Mutating a nanobody against an ArsR-type helix-turn-helix protein

The target, an HTH ArsR-type domain-containing protein from a Candidatus Lokiarchaeota archaeon: MEESKKDKIRLIKKQFRKNTIYKFLQENMEIIANEDRFLILNLLNEKPCLLSDIEEALKKSQPSISHHLRILEKQNLIESNQKGKFKEYSISKQSFEKLLSIWNQWFHEIRLKDF

The starting nanobody: QVQLVESGGGLVQAGGSLRLSCAASGFTIDISDSHWYRQAPGKEREWVAAIDFLEDSTHYADSVKGRFTISRDNAKNTVYLQMNSLKPEDTAVYYCNVEKYYFLRGTEDYWGQGTQVTVSS

Backbone model:
């Protein structure tokens, strides 16, 4: 019976998804809390930017900014698109909508604990 | 009150199409995995399709792959099953299942009452 085996796999995935959602929130909060990455995210929230735009705005070295962009992109919080020979960075709307949903659920549950 | 309400079932000729809807109330489907199951007369309930929240991926049983498409619309709080190229062996009661994930309460399973799909030859 293939359904019984798939039900077992679903139960195991359910347990891991519970942990994954918790870990997903914790990791994103840690990444966003960094001062430079937080400023980069706010800048990109206003408009998509080139590396040079971000460097100018934050007055930080290009290797430092590039390091932070790599971290943000690896976490899927930002996206890049090739514009000629330059990369343009932007907020990942899909990723932030998912994060917002998870954050709201967590915050809602915390507030309901007083009950 | 929490409930899933299925609709869109009915009688259709072989080769035809139907779209099932599963509307949730009392909770949001955004942080959830959604599934469709079906049960034909005299048979055990079988899994048909799934849509995963974190992976943003869909999965299908071999018997329906390429013919059925699961989707969801978080704004309408609704899960869909588009069924194309229907066959008589697709005749069954179709059930919607939503596994809603909570941080502190764990996971809650919700089931609809089912909707009948009958495919005539």
């Amino acid at each position: 019976m293939e359904e019984s085996k798939k039900d077992k796999i679903r139960l195991i995935k359910k347990q891991f998804r519970k942990n994954t959602i918790y870990k997903f929130l914790q990791e994103n909060m840690e990444i966003i809390a960094n001062e430079d990455r937080f400023l980069i995210l706010n800048l990109l929230n206003e408009k998509p930017c080139l590396l040079s735009d971000i460097e100018e705005a934050l007055k930080k070295s290009q290797p430092s900014i590039s390091h932070h962009l790599r971290i943000l992109e690896k976490q899927n919080l930002i996206e890049s698109n090739q514009k000629g020979k330059f990369k343009e960075y932007s907020i990942s709307k899909q990723s932030f909508e998912k994060l917002l949903s998870i954050w709201n659920q967590w915050f809602h549950e915390i507030r309901l604990k007083d009950f | 009150q929490v409930q899933l309400v299925e609709s869109g079932g009915g009688l259709v000729q072989a080769g035809g199409s139907l779209r099932l809807s599963c509307a949730a109330s009392g909770f949001t489907i955004d942080i959830s995995d959604s599934h469709w199951y079906r049960q034909a007369p005299g048979k055990e309930r079988e899994w048909v399709a799934a849509i995963d929240f974190l992976e943003d991926s869909t999965h299908y049983a071999d018997s329906v792959k390429g013919r059925f498409t699961i989707s969801r619309d978080n704004a309408k709080n609704t899960v869909y099953l588009q069924m194309n190229s229907l066959k008589p062996e697709d005749t069954a009661v179709y059930y919607c299942n939503v596994e809603k994930y909570y941080f502190l309460r764990g996971t809650e399973d919700y089931w609809g009452q089912g909707t009948q799909v009958t495919v005539s030859s």

The site is a helical surface involving target residues from Lys6 to Gln26 and from Gln94 to Ile110. Numbering runs sequentially along each chain, without an antibody scheme. Every structure here is computed, and every statement about binding is inferred from those structures, never measured. Each round is compared with the reference, the best design so far. At first that is the starting nanobody, which has no reliable modelled pose.

Round 1. What does F103Y do in the binder's CDR3?

Prediction: Binding strengthens. A defined pose appears, with Tyr103 against target Tyr22 and Trp106 and linked by backbone hydrogen bonds to target Lys18, Tyr22 and Glu109. The added hydroxyl may suit this partly polar patch, though there is no earlier pose to compare. F103Y enters the reference.

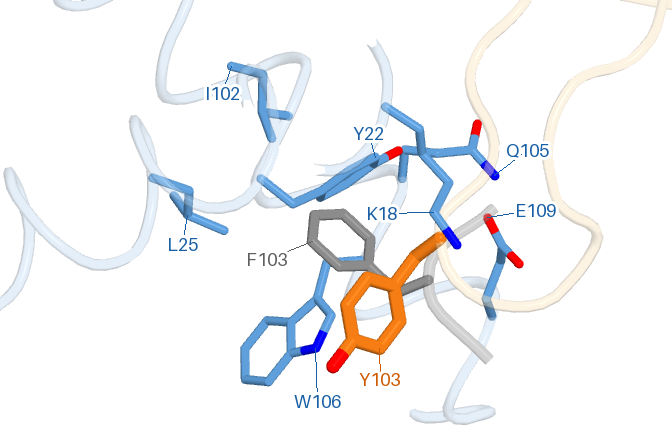
F103Y near target Lys18, Tyr22, Trp106 and Glu109, with the old side chain gray, the new one orange and target residues blue. Throughout, dashed lines are the polar contacts of just the one model drawn; the text follows the consensus of the predictions, so the two can differ.

Round 2. How does the binder respond to F53W in CDR2?

Prediction: A large loss. Phe53 rests on target Lys98 and Ile102, but with tryptophan the model finds no dependable pose. The larger ring may not fit among its present neighbors. Phe53 stays.

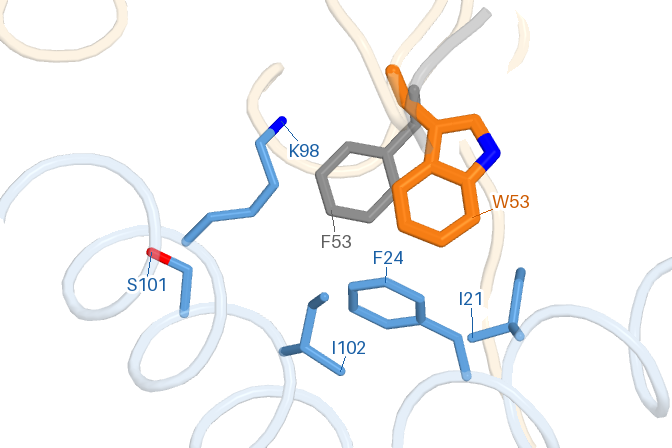
F53W beside target Lys98, Ser101 and Ile102.

Round 3. What comes of T107L in CDR3?

Prediction: Binding is about the same. Leucine lies against target Lys14 as threonine does, while binder Asp109 loses its salt bridge to that lysine. The extra hydrocarbon finds no new partner, and the reference stands.

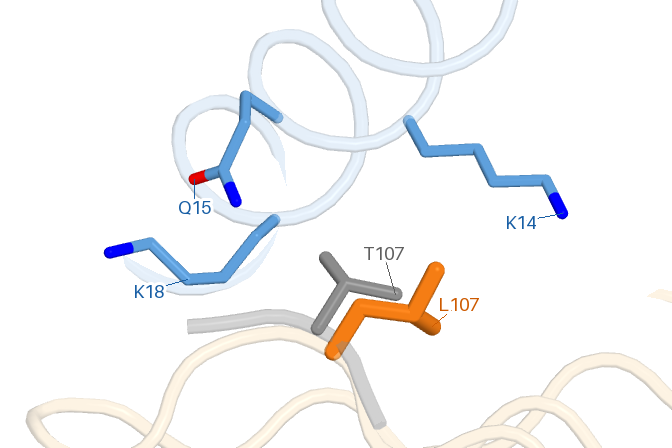
T107L with target Lys14, Gln15 and Lys18.

Round 4. What is the effect of G106S in CDR3?

Prediction: No appreciable change. Gly106 only grazes target Lys18, and serine makes no lasting contact. Binder Tyr102 and Arg105 gain backbone hydrogen bonds to Lys18, without a net benefit. Glycine is retained.

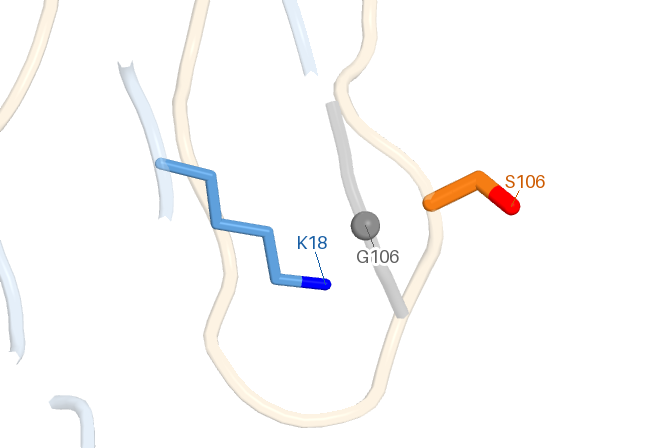
G106S near target Lys18.

Round 5. How does Y101K in CDR3 fare?

Prediction: It weakens binding. Binder Tyr101 lies across target Arg17, Lys18 and Ile21. Lysine keeps only the Ile21 packing and a backbone hydrogen bond to target Tyr22. The pose moves, and although binder Tyr102 gains a backbone bond to target Asn19, salt bridges to target Arg17 and Lys14 break. A positive charge probably sits poorly among these basic residues. Tyrosine stays.

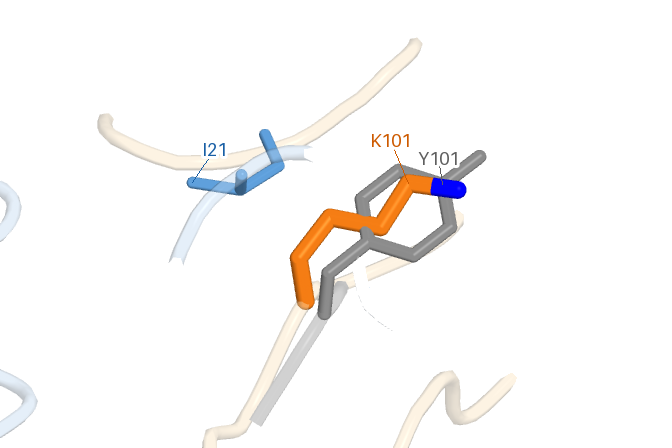
Y101K beside target Ile21, with the old binder overlaid on the new pose.

Round 6. What happens with L54S in CDR2?

Prediction: A loss. Leu54 packs against target Phe24 and forms a backbone hydrogen bond to target Lys98, whereas serine merely brushes Arg17 and Lys98. Binder Glu55 and Asp56 also lose their salt bridges to those residues. Leucine's nonpolar bulk seems to anchor the loop, and it is kept.

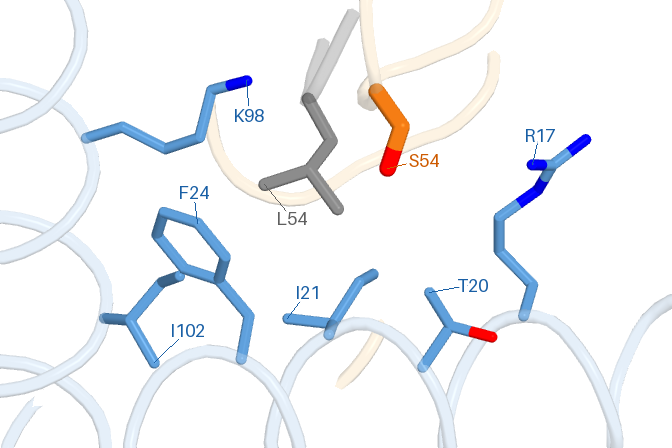
L54S among target Arg17, Ile21, Phe24 and Lys98.

Round 7. What about L54R at the same position?

Prediction: Binding weakens sharply, and no reliable pose remains. Arginine would bring a charge to the nonpolar contact with target Phe24, close to the positive Arg17 and Lys98. Together with serine, this suggests a need for hydrophobic character as well as size. The reference is unchanged.

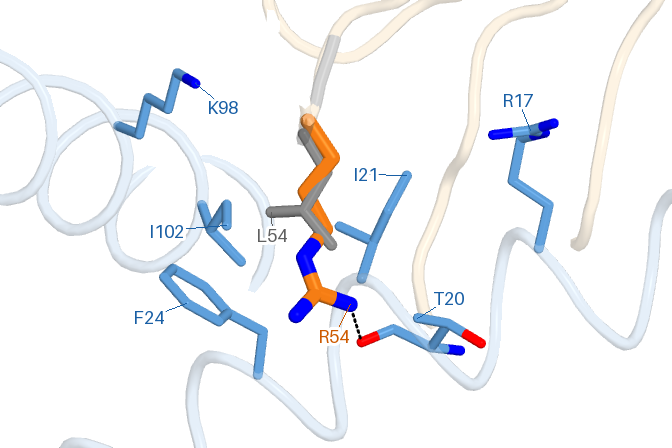
L54R with target Arg17, Ile21, Phe24 and Lys98.

Round 8. What does I31V do in CDR1?

Prediction: A gain. Ile31 touches target Ile21, Ser101, Ile102 and Gln105, while valine, one carbon smaller, keeps only Ser101 and Ile102. The contacts alone do not explain the improvement, though the smaller side chain may relieve crowding. I31V is carried forward.

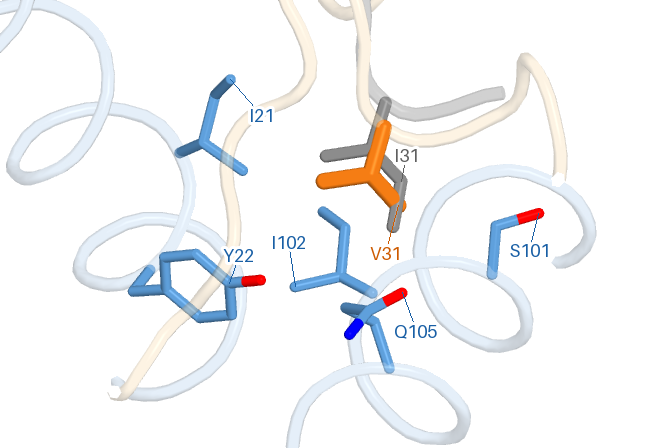
I31V among target Ile21, Ser101, Ile102 and Gln105.

Round 9. With binder Val31 in place, how does G106S fare?

Prediction: Binding is essentially unchanged. Serine again gives up glycine's faint touch on target Lys18, and binder Tyr102 and Arg105 again gain backbone bonds to that lysine. Gly106 remains.

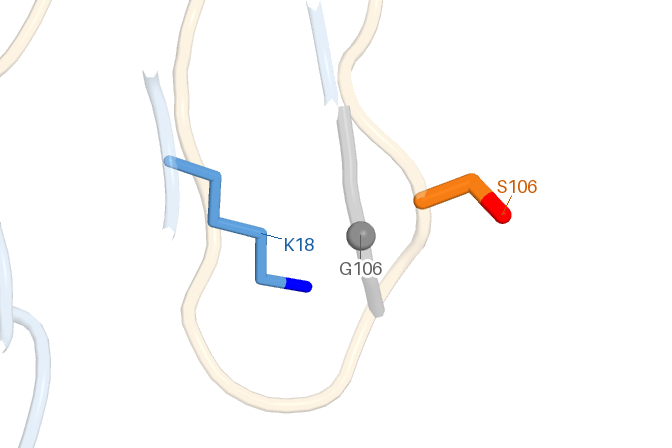
G106S next to target Lys18.

Round 10. What does F53W do in this reference?

Prediction: It strengthens binding. Trp53 keeps phenylalanine's packing on target Lys98, Ser101 and Ile102 and adds a backbone hydrogen bond to Lys98. Binder Val31 now reaches target Gln105, and in the framework Tyr37 hydrogen-bonds to target Arg10 while Glu44 pairs with target Lys6. Only I31V separates this from round 2. Binder positions 31 and 53 share a patch, so trimming one plausibly makes room for the other. F53W joins the reference.

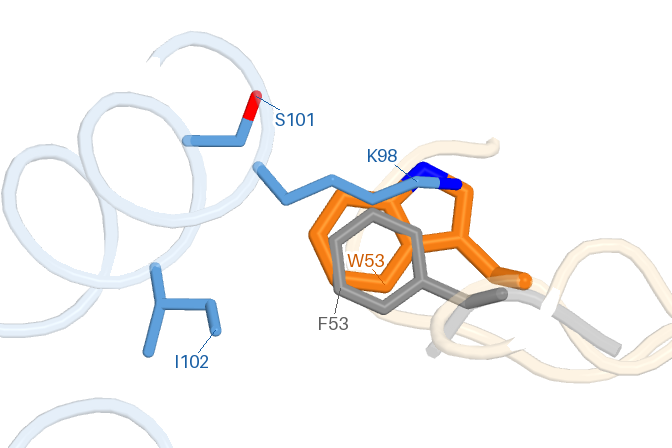
F53W against target Lys98, Ser101 and Ile102.

Round 11. How does the design respond to Y102K in CDR3?

Prediction: The loss is large. Binder Tyr102 packs against target Gln105 and Glu109, and with lysine no settled pose is found. Although lysine could in principle pair with the glutamate, the broad ring appears to matter more. The mutation is dropped.

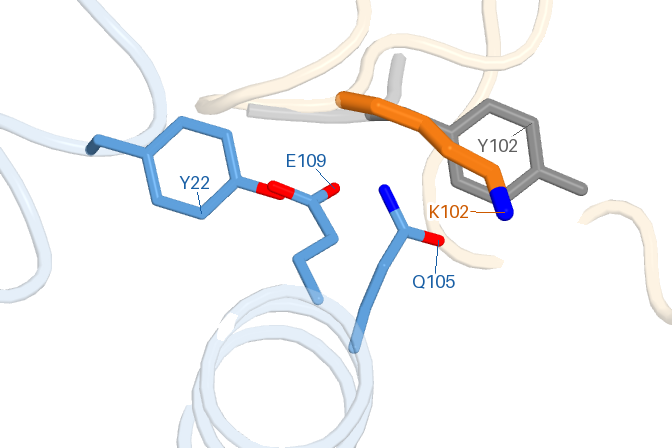
Y102K near target Tyr22, Gln105 and Glu109.

Round 12. What follows from L104S in CDR3?

Prediction: Binding is much weaker. Serine keeps the backbone hydrogen bond to target Glu109 and adds another bond, but loses leucine's packing there. The links from binder Glu44 to target Lys6 and from binder Lys100 to target Gln105 also vanish. The new polar contact apparently cannot replace nonpolar bulk, and Leu104 stays.

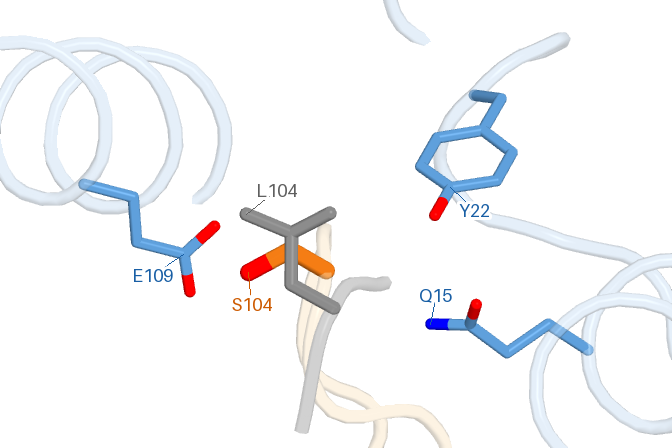
L104S with target Gln15, Tyr22 and Glu109, the old binder overlaid on the new pose.

Round 13. What is the effect of D52E in CDR2?

Prediction: Neither gain nor loss. The longer glutamate packs against target Arg17, which aspartate hardly reaches, but the framework contacts with target Arg10 and Lys6 disappear. These changes may offset each other. Asp52 is retained.

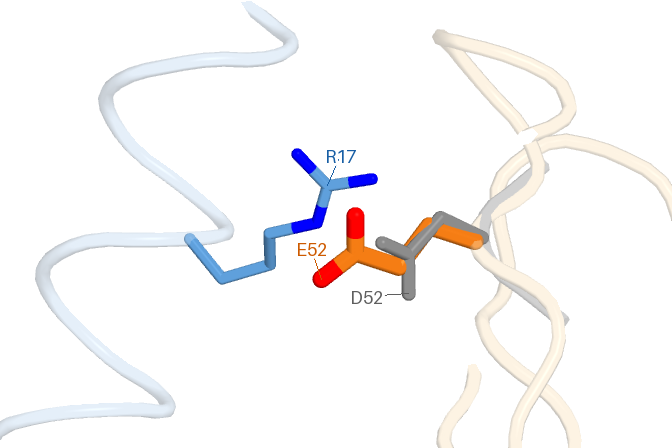
D52E beside target Arg17.

Round 14. What does D33P/Y102D do across CDR1 and CDR3?

Prediction: A large loss, with no trustworthy pose. Proline removes the acid that pairs binder Asp33 with target Arg17. Aspartate replaces the ring lying on target Gln105 and Glu109 with a charge that could repel the glutamate. Either might be responsible, and neither is kept.

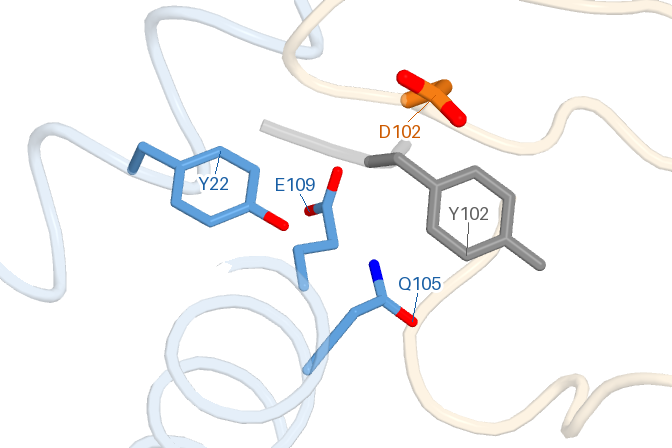
Y102D near target Tyr22, Gln105 and Glu109, with the variant overlaid on the earlier design's pose.

Round 15. How does E99S/T107V in CDR3 fare?

Prediction: The pair strengthens binding. Ser99 gives up glutamate's salt bridge to target Arg10, but still packs on target Lys14 and now hydrogen-bonds to it. Val107 extends threonine's packing from Lys14 to target Lys18, plausibly suiting the lysines' hydrocarbon stems. Binder Tyr37 loses its bond to Arg10. Neither mutation is tested alone, so the credit cannot be divided, and both enter the reference.

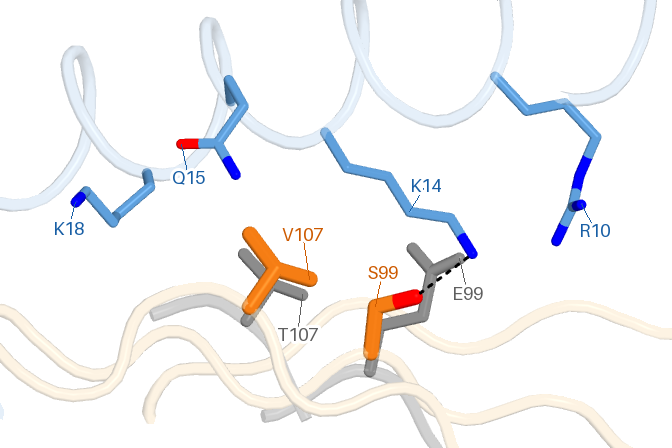
E99S/T107V with target Arg10, Lys14, Gln15 and Lys18.

Round 16. What does Y101K do in this setting?

Prediction: Binding weakens greatly. Binder Tyr101 now spans target Lys14, Arg17, Lys18 and Ile21, with backbone bonds to target Tyr22 and Gln105. Lysine keeps only Ile21 and Tyr22. Neighboring binder tyrosines pick up target Asn19 and Phe16, but salt bridges to target Arg17 and Lys6 are lost. As in round 5, lost ring packing and charge repulsion are likely causes. Tyr101 stays.

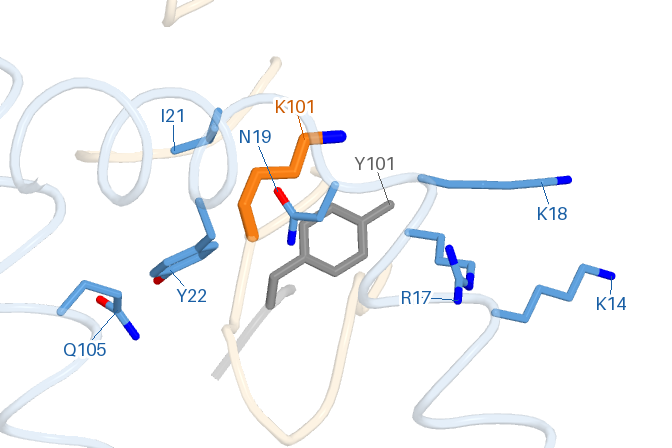
Y101K among target Lys14, Arg17, Lys18, Ile21 and Tyr22.

Round 17. What comes of L104M in CDR3?

Prediction: Binding holds roughly level. Methionine preserves the packing and backbone bond with target Glu109, though it loses leucine's contact with target Ile110. Set beside serine, it suggests that a sizeable nonpolar side chain matters more than its exact shape. Leucine is kept.

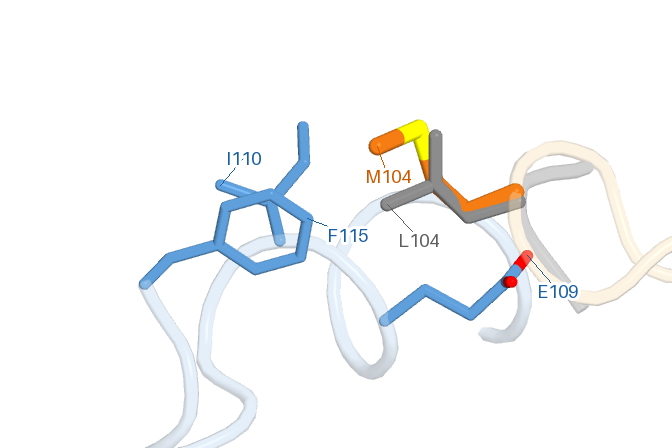
L104M near target Glu109, Ile110 and Phe115.

The best design overall is the round 15 reference, I31V/F53W/E99S/F103Y/T107V, with a confidently modelled interface and a large predicted gain over the start.

Its sequence: QVQLVESGGGLVQAGGSLRLSCAASGFTIDVSDSHWYRQAPGKEREWVAAIDWLEDSTHYADSVKGRFTISRDNAKNTVYLQMNSLKPEDTAVYYCNVSKYYYLRGVEDYWGQGTQVTVSS

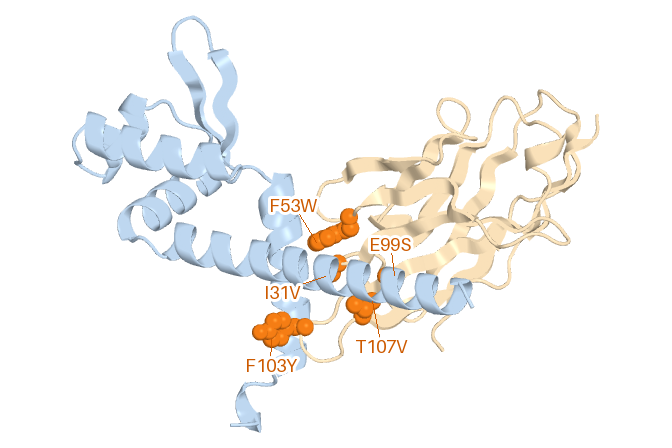
The whole final complex, with the target pale blue, the binder pale orange and side chains that differ from the start as orange spheres.

For this target, the predictions favor an aromatic stretch in the binder's CDR3: Tyr101 across target Ile21 and its basic neighbors, Tyr102 on target Gln105 and Glu109, and Tyr103 on target Tyr22 and Trp106. Leucine or methionine suits binder position 104. They also favor binder Leu54 on target Ile21 and Phe24, and binder Trp53 on target Lys98, Ser101 and Ile102, provided the smaller valine occupies binder position 31. Binder Ser99 and Val107 are favored as a pair beside target Lys14 and Lys18.

Around this core, binder acids meet the target's positive charges in the model: Asp33 and Glu55 with Arg17, Asp56 with Lys98, Glu44 with Lys6, and Asp109 with Arg10 and Lys14. Their individual worth is untested. Binder positions 52, 106 and 107 tolerate the single changes tried. The predictions argue against positive charges at binder positions 54, 101 and 102, serine at 54 or 104, Trp53 alongside Ile31, and the combination D33P/Y102D.